# Designing a minibinder against bacterial phosphoheptose isomerase

The target was bacterial phosphoheptose isomerase: MRKVTDSLKQWIFKRLKAEAQGFGLRILEDLSSAERPWGGFLRFSEESLQLFYDAYWQGIEVPQAISGVRLDPKILFVEPGKRLSLQYHLRRSEHWRILDGPVKIALGQSKSSLSEHIFTTGEVVRIPCGTWHRLEGLSTWGRVAEIWQSEDPNNPSDEGDIVRVEDDFGRTS

The starting minibinder was: MSKRSDDEEKERAKRRFMEEFEDLLKDEKFRKDEEDYKLFKSAFQLALKWFPNTSKEEFKEEFEDFIKIFKEYIEEQ

Predicted complex (target, then binder):
């Protein structure tokens, strides 16, 4: 039911915002959304990066800084049984930590080289730039901490840096 | 002092929240759609994970909002 899903996504979004604000993170409201067909996401200011590490990346090696390279923190949530598009990015790599699993992640360099694996809470995944990937919610609302690492500090990645290869919801990039 | 009393009230509120939610899950209208049942159950379990870090007032607000969503769903079946 579309209406009940929208209400639950908004409720979860509100709670995720409250949690992040409690850790002192600054939410980029205009770059966050509860309205994706599979769930939603919160984006945080770059200045919040250390607080993001303290809250969501504790005990895990942080991405190594390359001078001038921008790191952008984000939290995704995904509905049980839904999946994001199969996609890749041209201007960034990504670092994921599963906050609430299990989730299924497809990774590969092409459709014929895709592999799928189930990841559980606490696990970390690196997605090199250009790597095909897809996140899928399983038995619970999945939640993933995500760090964008742009390839070129003078041409940082953004939400428009996406090539959707397959999409359950008919969206094209 | 009042902190111990607040903790006891918070735990009673959690128990009432759980009881009301469980009663709503028994509604025959709700069991018509297994996917929606799973969505609500998983969202409830996530809310319970947040309980230890939620003030009594925040928990009460979230409880009311969640139960309202559930009741509106049932009424629309």
């Amino acid at each position: 039911m579309r209406k009940v899903t929208d209400s639950l996504k908004q409720w979860i979004f509100k709670r995720l915002k409250a949690e992040a604000q409690g850790f002192g993170l600054r939410i980029l409201e205009d770059l966050s959304s509860a309205e994706r067909p599979w769930g939603g996401f919160l984006r945080f200011s770059e200045e919040s990066l250390q607080l993001f590490y303290d809250a969501y990346w504790q005990g895990i090696e942080v991405p190594q800084a390359i001078s001038g390279v921008r790191l952008d923190p984000k939290i995704l949530f995904v509905e049980p049984g839904k999946r994001l598009s199969l996609q890749y990015h041209l201007r960034r790599s990504e670092h994921w930590r599963i906050l609430d699993g299990p989730v299924k992640i497809a990774l590969g360099q092409s459709k014929s080289s895709l592999s799928e694996h189930i990841f559980t809470t606490g696990e970390v995944v690196r997605i090199p730039c250009g790597t095909w990937h897809r996140l899928e919610g399983l038995s619970t609302w999945g939640r993933v901490a995500e760090i964008w690492q742009s390839e070129d500090p003078n041409n940082p990645s953004d939400e428009g840096d996406i090539v959707r290869v397959e999409d359950d919801f008919g969206r094209t990039s | 002092m009042s902190k111990r009393s607040d903790d006891e009230e918070k735990e009673r509120a959690k128990r009432r929240f759980m009881e009301e939610f469980e009663d709503l899950l028994k509604d025959e209208k709700f069991r018509k759609d297994e996917e929606d049942y799973k969505l609500f159950k998983s969202a409830f379990q996530l809310a319970l994970k947040w309980f230890p870090n939620t003030s009594k007032e925040e928990f009460k607000e979230e409880f009311e909002d969640f139960i309202k969503i559930f009741k509106e769903y049932i009424e629309e079946q």

All structures here were modeled, and every effect on binding is a computed estimate that has not been tested experimentally.

## 1. D36W

D36W, in the binder's third helix, was predicted to be neutral, so the starting design remained the current lead. Asp36 had only grazed the target's Met1 and Val4, and tryptophan found no stable partner. Elsewhere, binder Ala43 and Ala47 gained packing, while Ser42 lost a hydrogen bond and Asp65 a salt bridge, changes that may have offset each other.

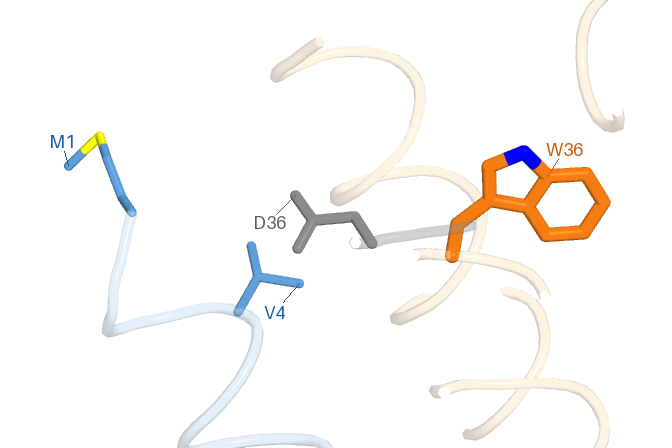
D36W near target Met1 and Val4, with the old side chain in gray, the new one in orange and target residues in blue. Only one of the repeated predictions is pictured each time, with dashes for its possible hydrogen bonds; the discussion ignores those that don't recur across predictions.

## 2. F66Y

In the fourth helix, F66Y gave a poorer predicted binder and was dropped. Both rings rested against the target's Leu8 and Trp11, so the contacts did not explain the difference. One possibility is that the added hydroxyl was costly to bury among these hydrophobic side chains.

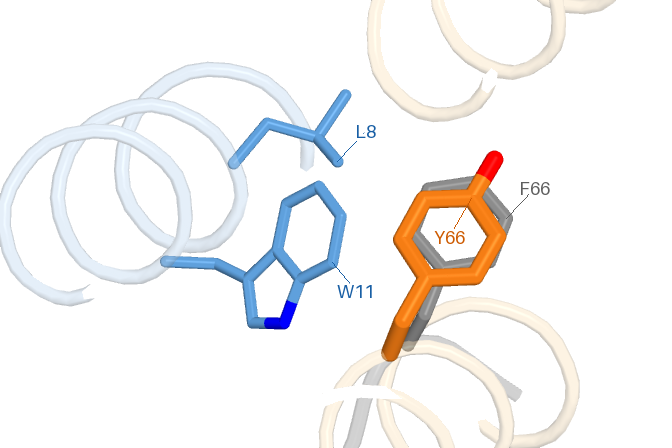
F66Y beside target Leu8 and Trp11.

## 3. K49E

Reversing a charge in the third helix with K49E left predicted binding about the same, and the current lead stood. Lys49 had formed a salt bridge with the target's Asp100, whereas glutamate put two negative charges close together. That pairing apparently contributed little, perhaps because water screened it.

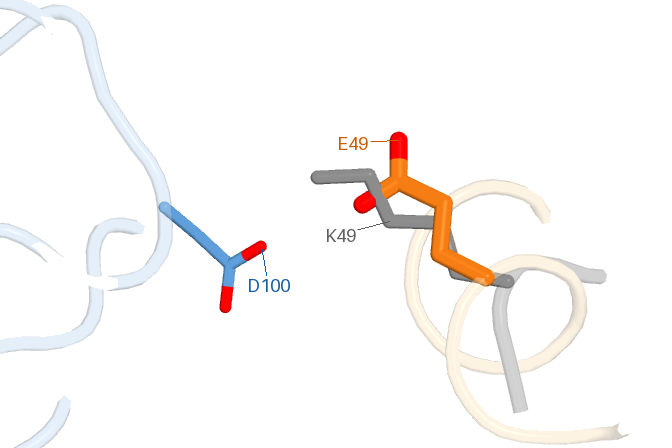
K49E next to target Asp100.

## 4. A43Y

The third-helix replacement A43Y was predicted to weaken binding greatly and was rejected. Alanine had lightly brushed the target's Leu8, Trp11 and Trp141, while tyrosine pressed against Leu8, Ile12 and Trp141. Binder Leu46 and Ile69 also gained packing, but Leu39 lost both its packing and its backbone hydrogen bond with target Trp141. The ring probably needed more room than the site offered and disturbed its neighbor.

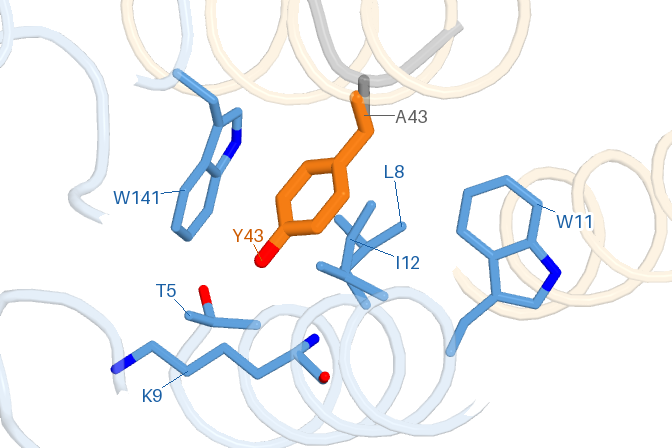
A43Y among target residues including Leu8, Trp11, Ile12 and Trp141.

## 5. F66W

The F66W mutant was a far poorer predicted binder than the current lead, so Phe66 stayed. Tryptophan kept the contact with target Trp11 but lost Leu8, which binder Ile69 picked up. Together with the tyrosine result, this suggested a site fitted to phenylalanine, with little tolerance for a larger or more polar ring.

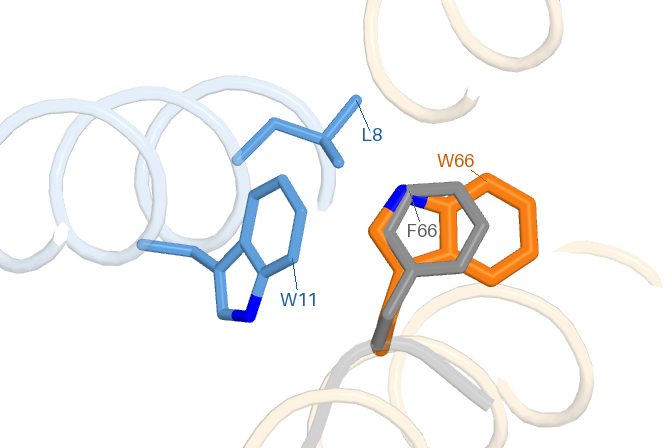
F66W with target Leu8 and Trp11.

## 6. Q77S

At the binder's C-terminus, Q77S was expected neither to help nor to hurt, and it was not kept. Glutamine had made only glancing contact with target Met1, and serine made no lasting contact, consistent with a position outside the main interface.

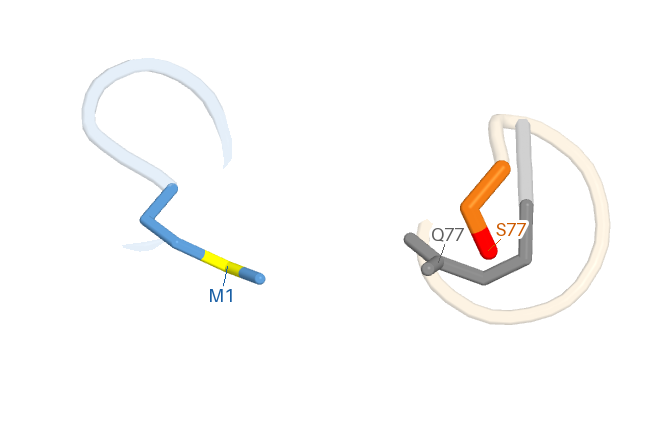
Q77S near target Met1.

## 7. E61R

E61R, in the fourth helix, was predicted to be neutral and left the current lead unchanged. Glu61 had scarcely reached the target's Lys14, and arginine did not settle against any target residue. There seemed to be little interaction for the charge reversal to disrupt.

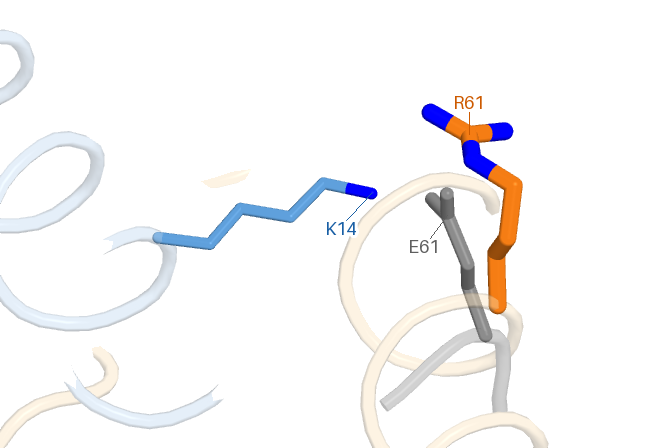
E61R near target Lys14.

## 8. A43W

A43W was predicted to be strongly deleterious and was discarded. Alanine had sat just within reach of target Leu8, Trp11 and Trp141, but the mutant could not be placed reliably on the target, so its contacts were unknown. As with tyrosine, excess bulk was the likely cause.

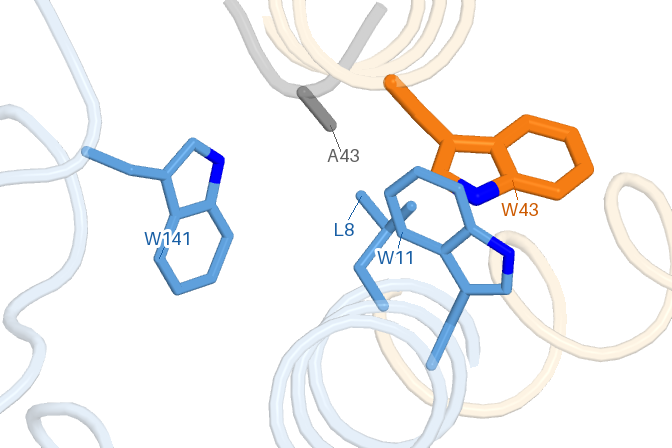
A43W laid onto the earlier design's pose, with target Leu8, Trp11 and Trp141.

## 9. D65S

Predicted binding hardly changed with D65S in the fourth helix, and Asp65 was retained. Its salt bridge to target Lys14 disappeared, and serine only skimmed target Trp11. Binder Glu62 formed a salt bridge with Lys14 instead, which may have compensated.

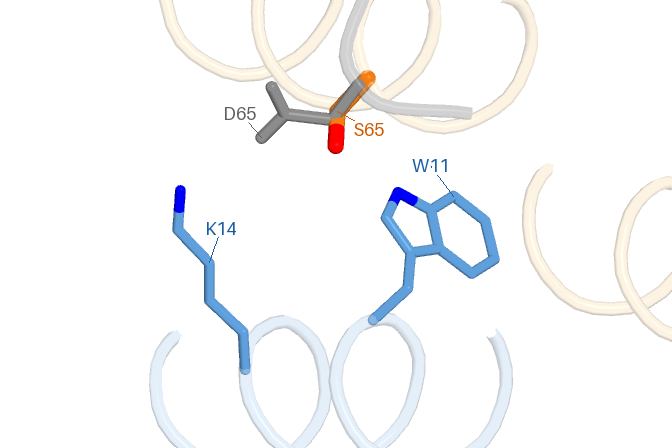
D65S with target Trp11 and Lys14.

## 10. W50L

W50L, in the third helix, was predicted to strengthen binding, and this mutant became the current lead. Tryptophan had lain against target Arg15 and Leu16. Leucine kept both contacts and added Glu19, although binder Asp65 lost its salt bridge to target Lys14. Arginine and glutamate carry nonpolar carbons beneath their charged tips, and the smaller, branched leucine may have fitted among these better than a rigid indole.

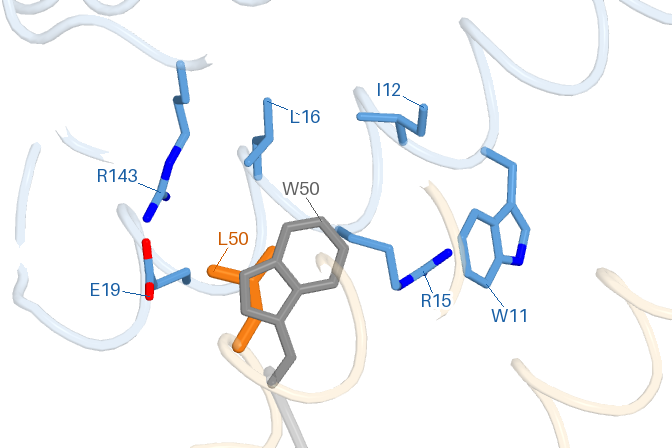
W50L among target residues including Arg15, Leu16 and Glu19.

## 11. A47L

Adding A47L to the current lead was expected to hurt, so Ala47 stayed in the third helix. Both side chains contacted target Trp11, and the bridge between binder Asp65 and target Lys14 returned. These contacts gave no clear reason for the decline, though leucine may have crowded a space that alanine already filled.

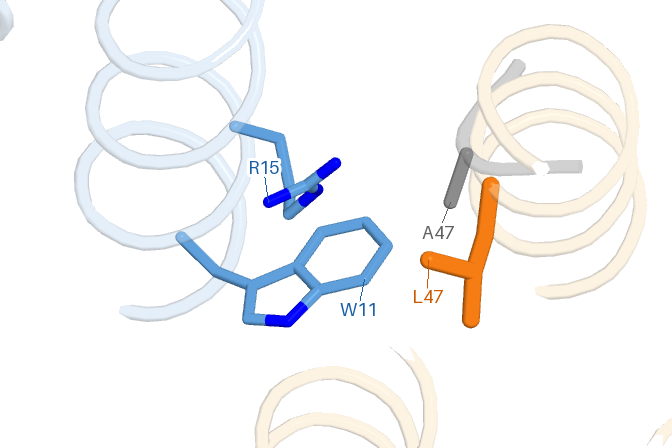
A47L beside target Trp11 and Arg15.

## 12. E62N

The fourth-helix mutant E62N was about as good a predicted binder as the current lead and was not carried forward. Asparagine preserved the backbone hydrogen bond with target Trp11 and the packing against target Arg15, while a hydrogen bond replaced the salt bridge to Arg15. In this design, a neutral polar side chain seemed an adequate substitute for the charge.

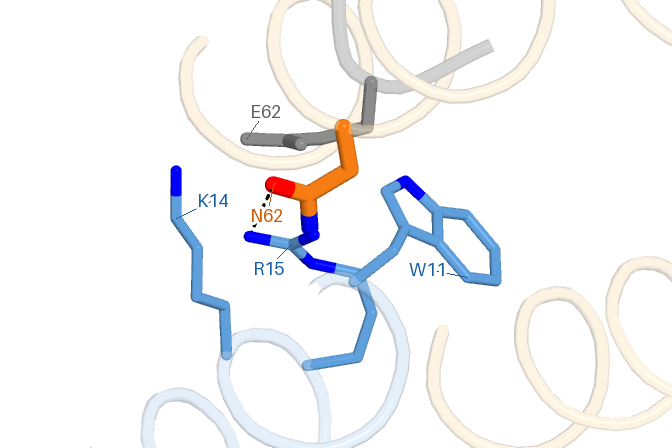
E62N with target Trp11, Lys14 and Arg15.

## 13. L39F

In the third helix, L39F was predicted to weaken binding and was set aside. Like leucine, phenylalanine touched the target's Leu8, Glu79, Pro80 and Trp141, but the backbone hydrogen bond to Trp141 was lost. The larger ring may have nudged the helix out of hydrogen-bonding position, a cost that new packing between binder Glu62 and target Lys14 apparently did not cover.

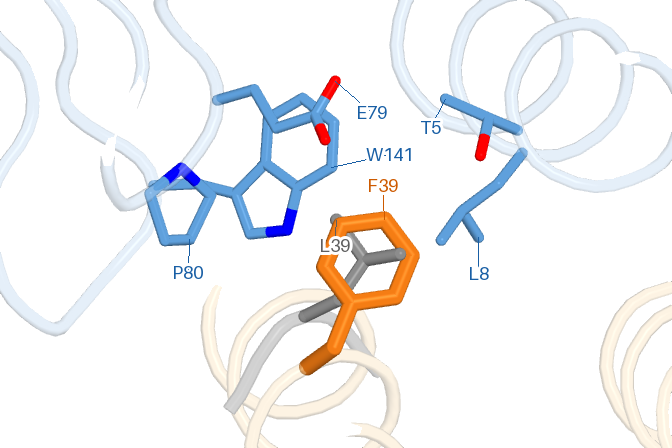
L39F among target residues including Leu8, Glu79, Pro80 and Trp141.

## 14. N53F

N53F, in the loop between the third and fourth helices, produced a better predicted binder and joined W50L in the current lead. Asparagine had only grazed target Glu19 and Phe23, whereas phenylalanine settled against Glu19, Gly22 and Phe23. Binder Thr54 also gained packing with target Arg15. Glycine leaves an open patch on a helix surface, and the ring probably benefited from covering that patch beside another aromatic residue.

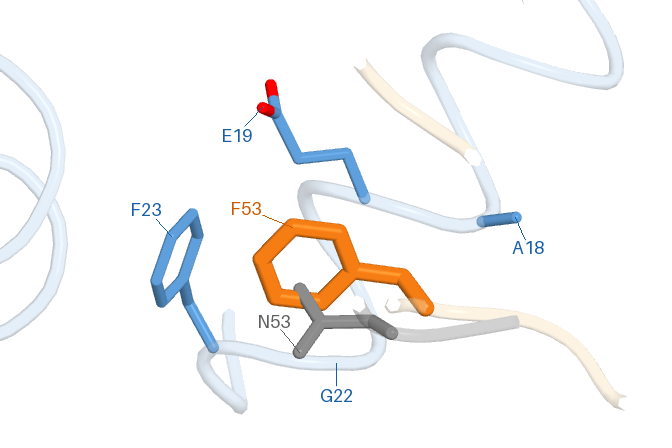
N53F with target Ala18, Glu19, Gly22 and Phe23.

## 15. A43G

A43G was predicted to be beneficial and was added to the current lead. By this stage Ala43 was packed against target Leu8, Ile12 and Trp141, which glycine hardly reached. In exchange, binder Asp36 gained a salt bridge to target Arg2, and binder Phe40 and Leu46 gained packing with target Val4 and Ile12, respectively.

Binder Leu39 lost contact with target Leu8, Thr54 lost a hydrogen bond to target Arg15, and Glu62 lost its backbone hydrogen bond to target Trp11. Glycine usually destabilizes a helix, but removing the methyl group may have let this one seat more favorably, in keeping with the results for tyrosine and tryptophan.

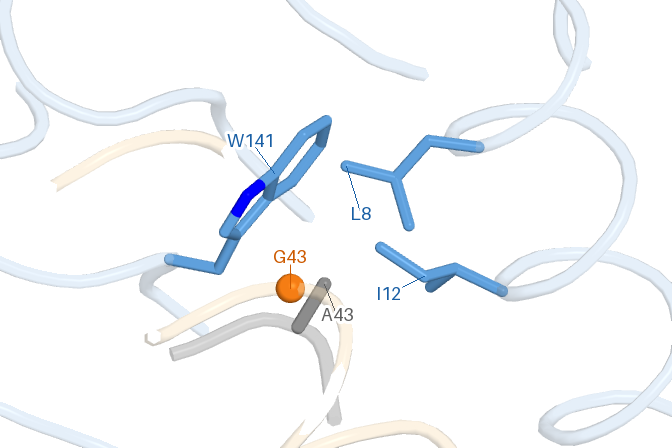
A43G facing target Leu8, Ile12 and Trp141.

## 16. L39S

The L39S replacement was predicted to be neutral, so leucine remained. Serine gave up packing with target Trp141 but kept the backbone hydrogen bond to it, still touched Glu79 and Pro80, and added a hydrogen bond to Glu79. Binder Glu72 also gained a salt bridge with target Lys3. Read alongside L39F, this suggested that the backbone bond mattered more than hydrophobic bulk.

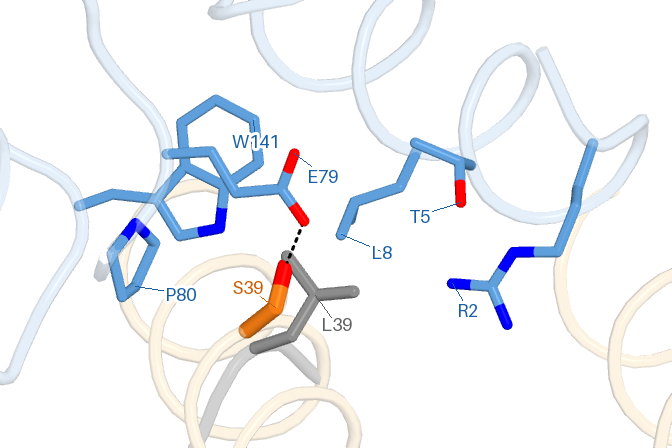
L39S among target residues including Glu79, Pro80 and Trp141.

## 17. E62D

E62D made a far poorer predicted binder and was rejected. Aspartate kept the packing against target Trp11 and Lys14 and the salt bridges to Lys14 and Arg15, and binder Thr54 regained its hydrogen bond to Arg15. However, the hydrogen bond from position 62 to Trp11 vanished, perhaps because the shorter side chain could not reach. The similarly short asparagine had been tolerated, but in an earlier design where it kept a backbone hydrogen bond to Trp11.

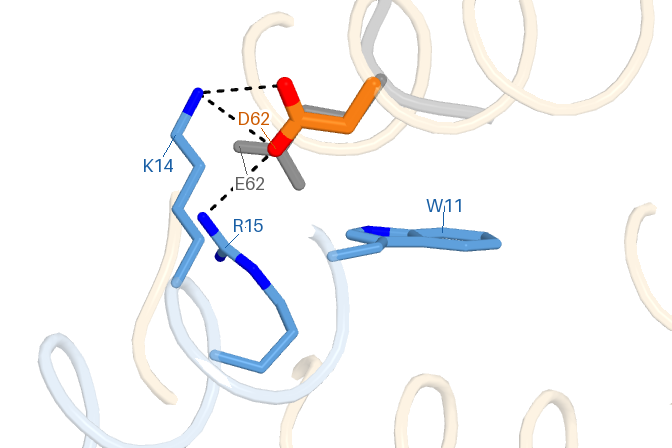
E62D beside target Trp11, Lys14 and Arg15.

## What this target wants from a binder

The best design combined W50L, N53F and A43G and was a far better predicted binder than the start: MSKRSDDEEKERAKRRFMEEFEDLLKDEKFRKDEEDYKLFKSGFQLALKLFPFTSKEEFKEEFEDFIKIFKEYIEEQ

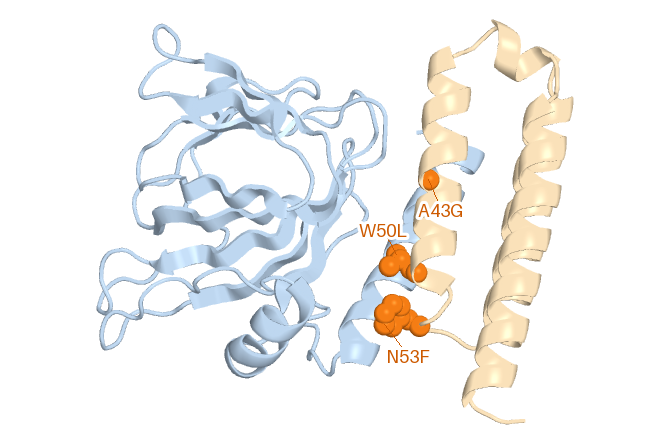
The final complex, with the target in pale blue, the binder in pale orange and the side chains that differ from the start as orange spheres.

The final interface was confidently modeled and centered on the target's N-terminal helical stretch. Target Trp11 was surrounded by binder Phe44, Ala47, Phe59, Glu62, Phe63 and Phe66, while binder Phe40, Ile69 and Tyr73 covered the area around target Val4. Binder Leu39 and Ser42 held a second patch around target Trp141.

The predictions favored small residues along the middle of the third helix, with glycine at 43 and alanine at 47. They also favored hydrophobic side chains matched to their sites: leucine at 50 against target Arg15, Leu16 and Glu19, phenylalanine at 53 beside target Phe23, and phenylalanine at 66 against target Leu8 and Trp11. Hydrogen bonds to both target tryptophans appeared worth preserving, with glutamate at 62 for Trp11 and either leucine or serine at 39 for Trp141.

The replacements tried at binder positions 36, 49, 61, 65 and 77 made little predicted difference. The ones to avoid, according to the predictions, were aspartate at 62 and added bulk at 39, 43, 47 or 66.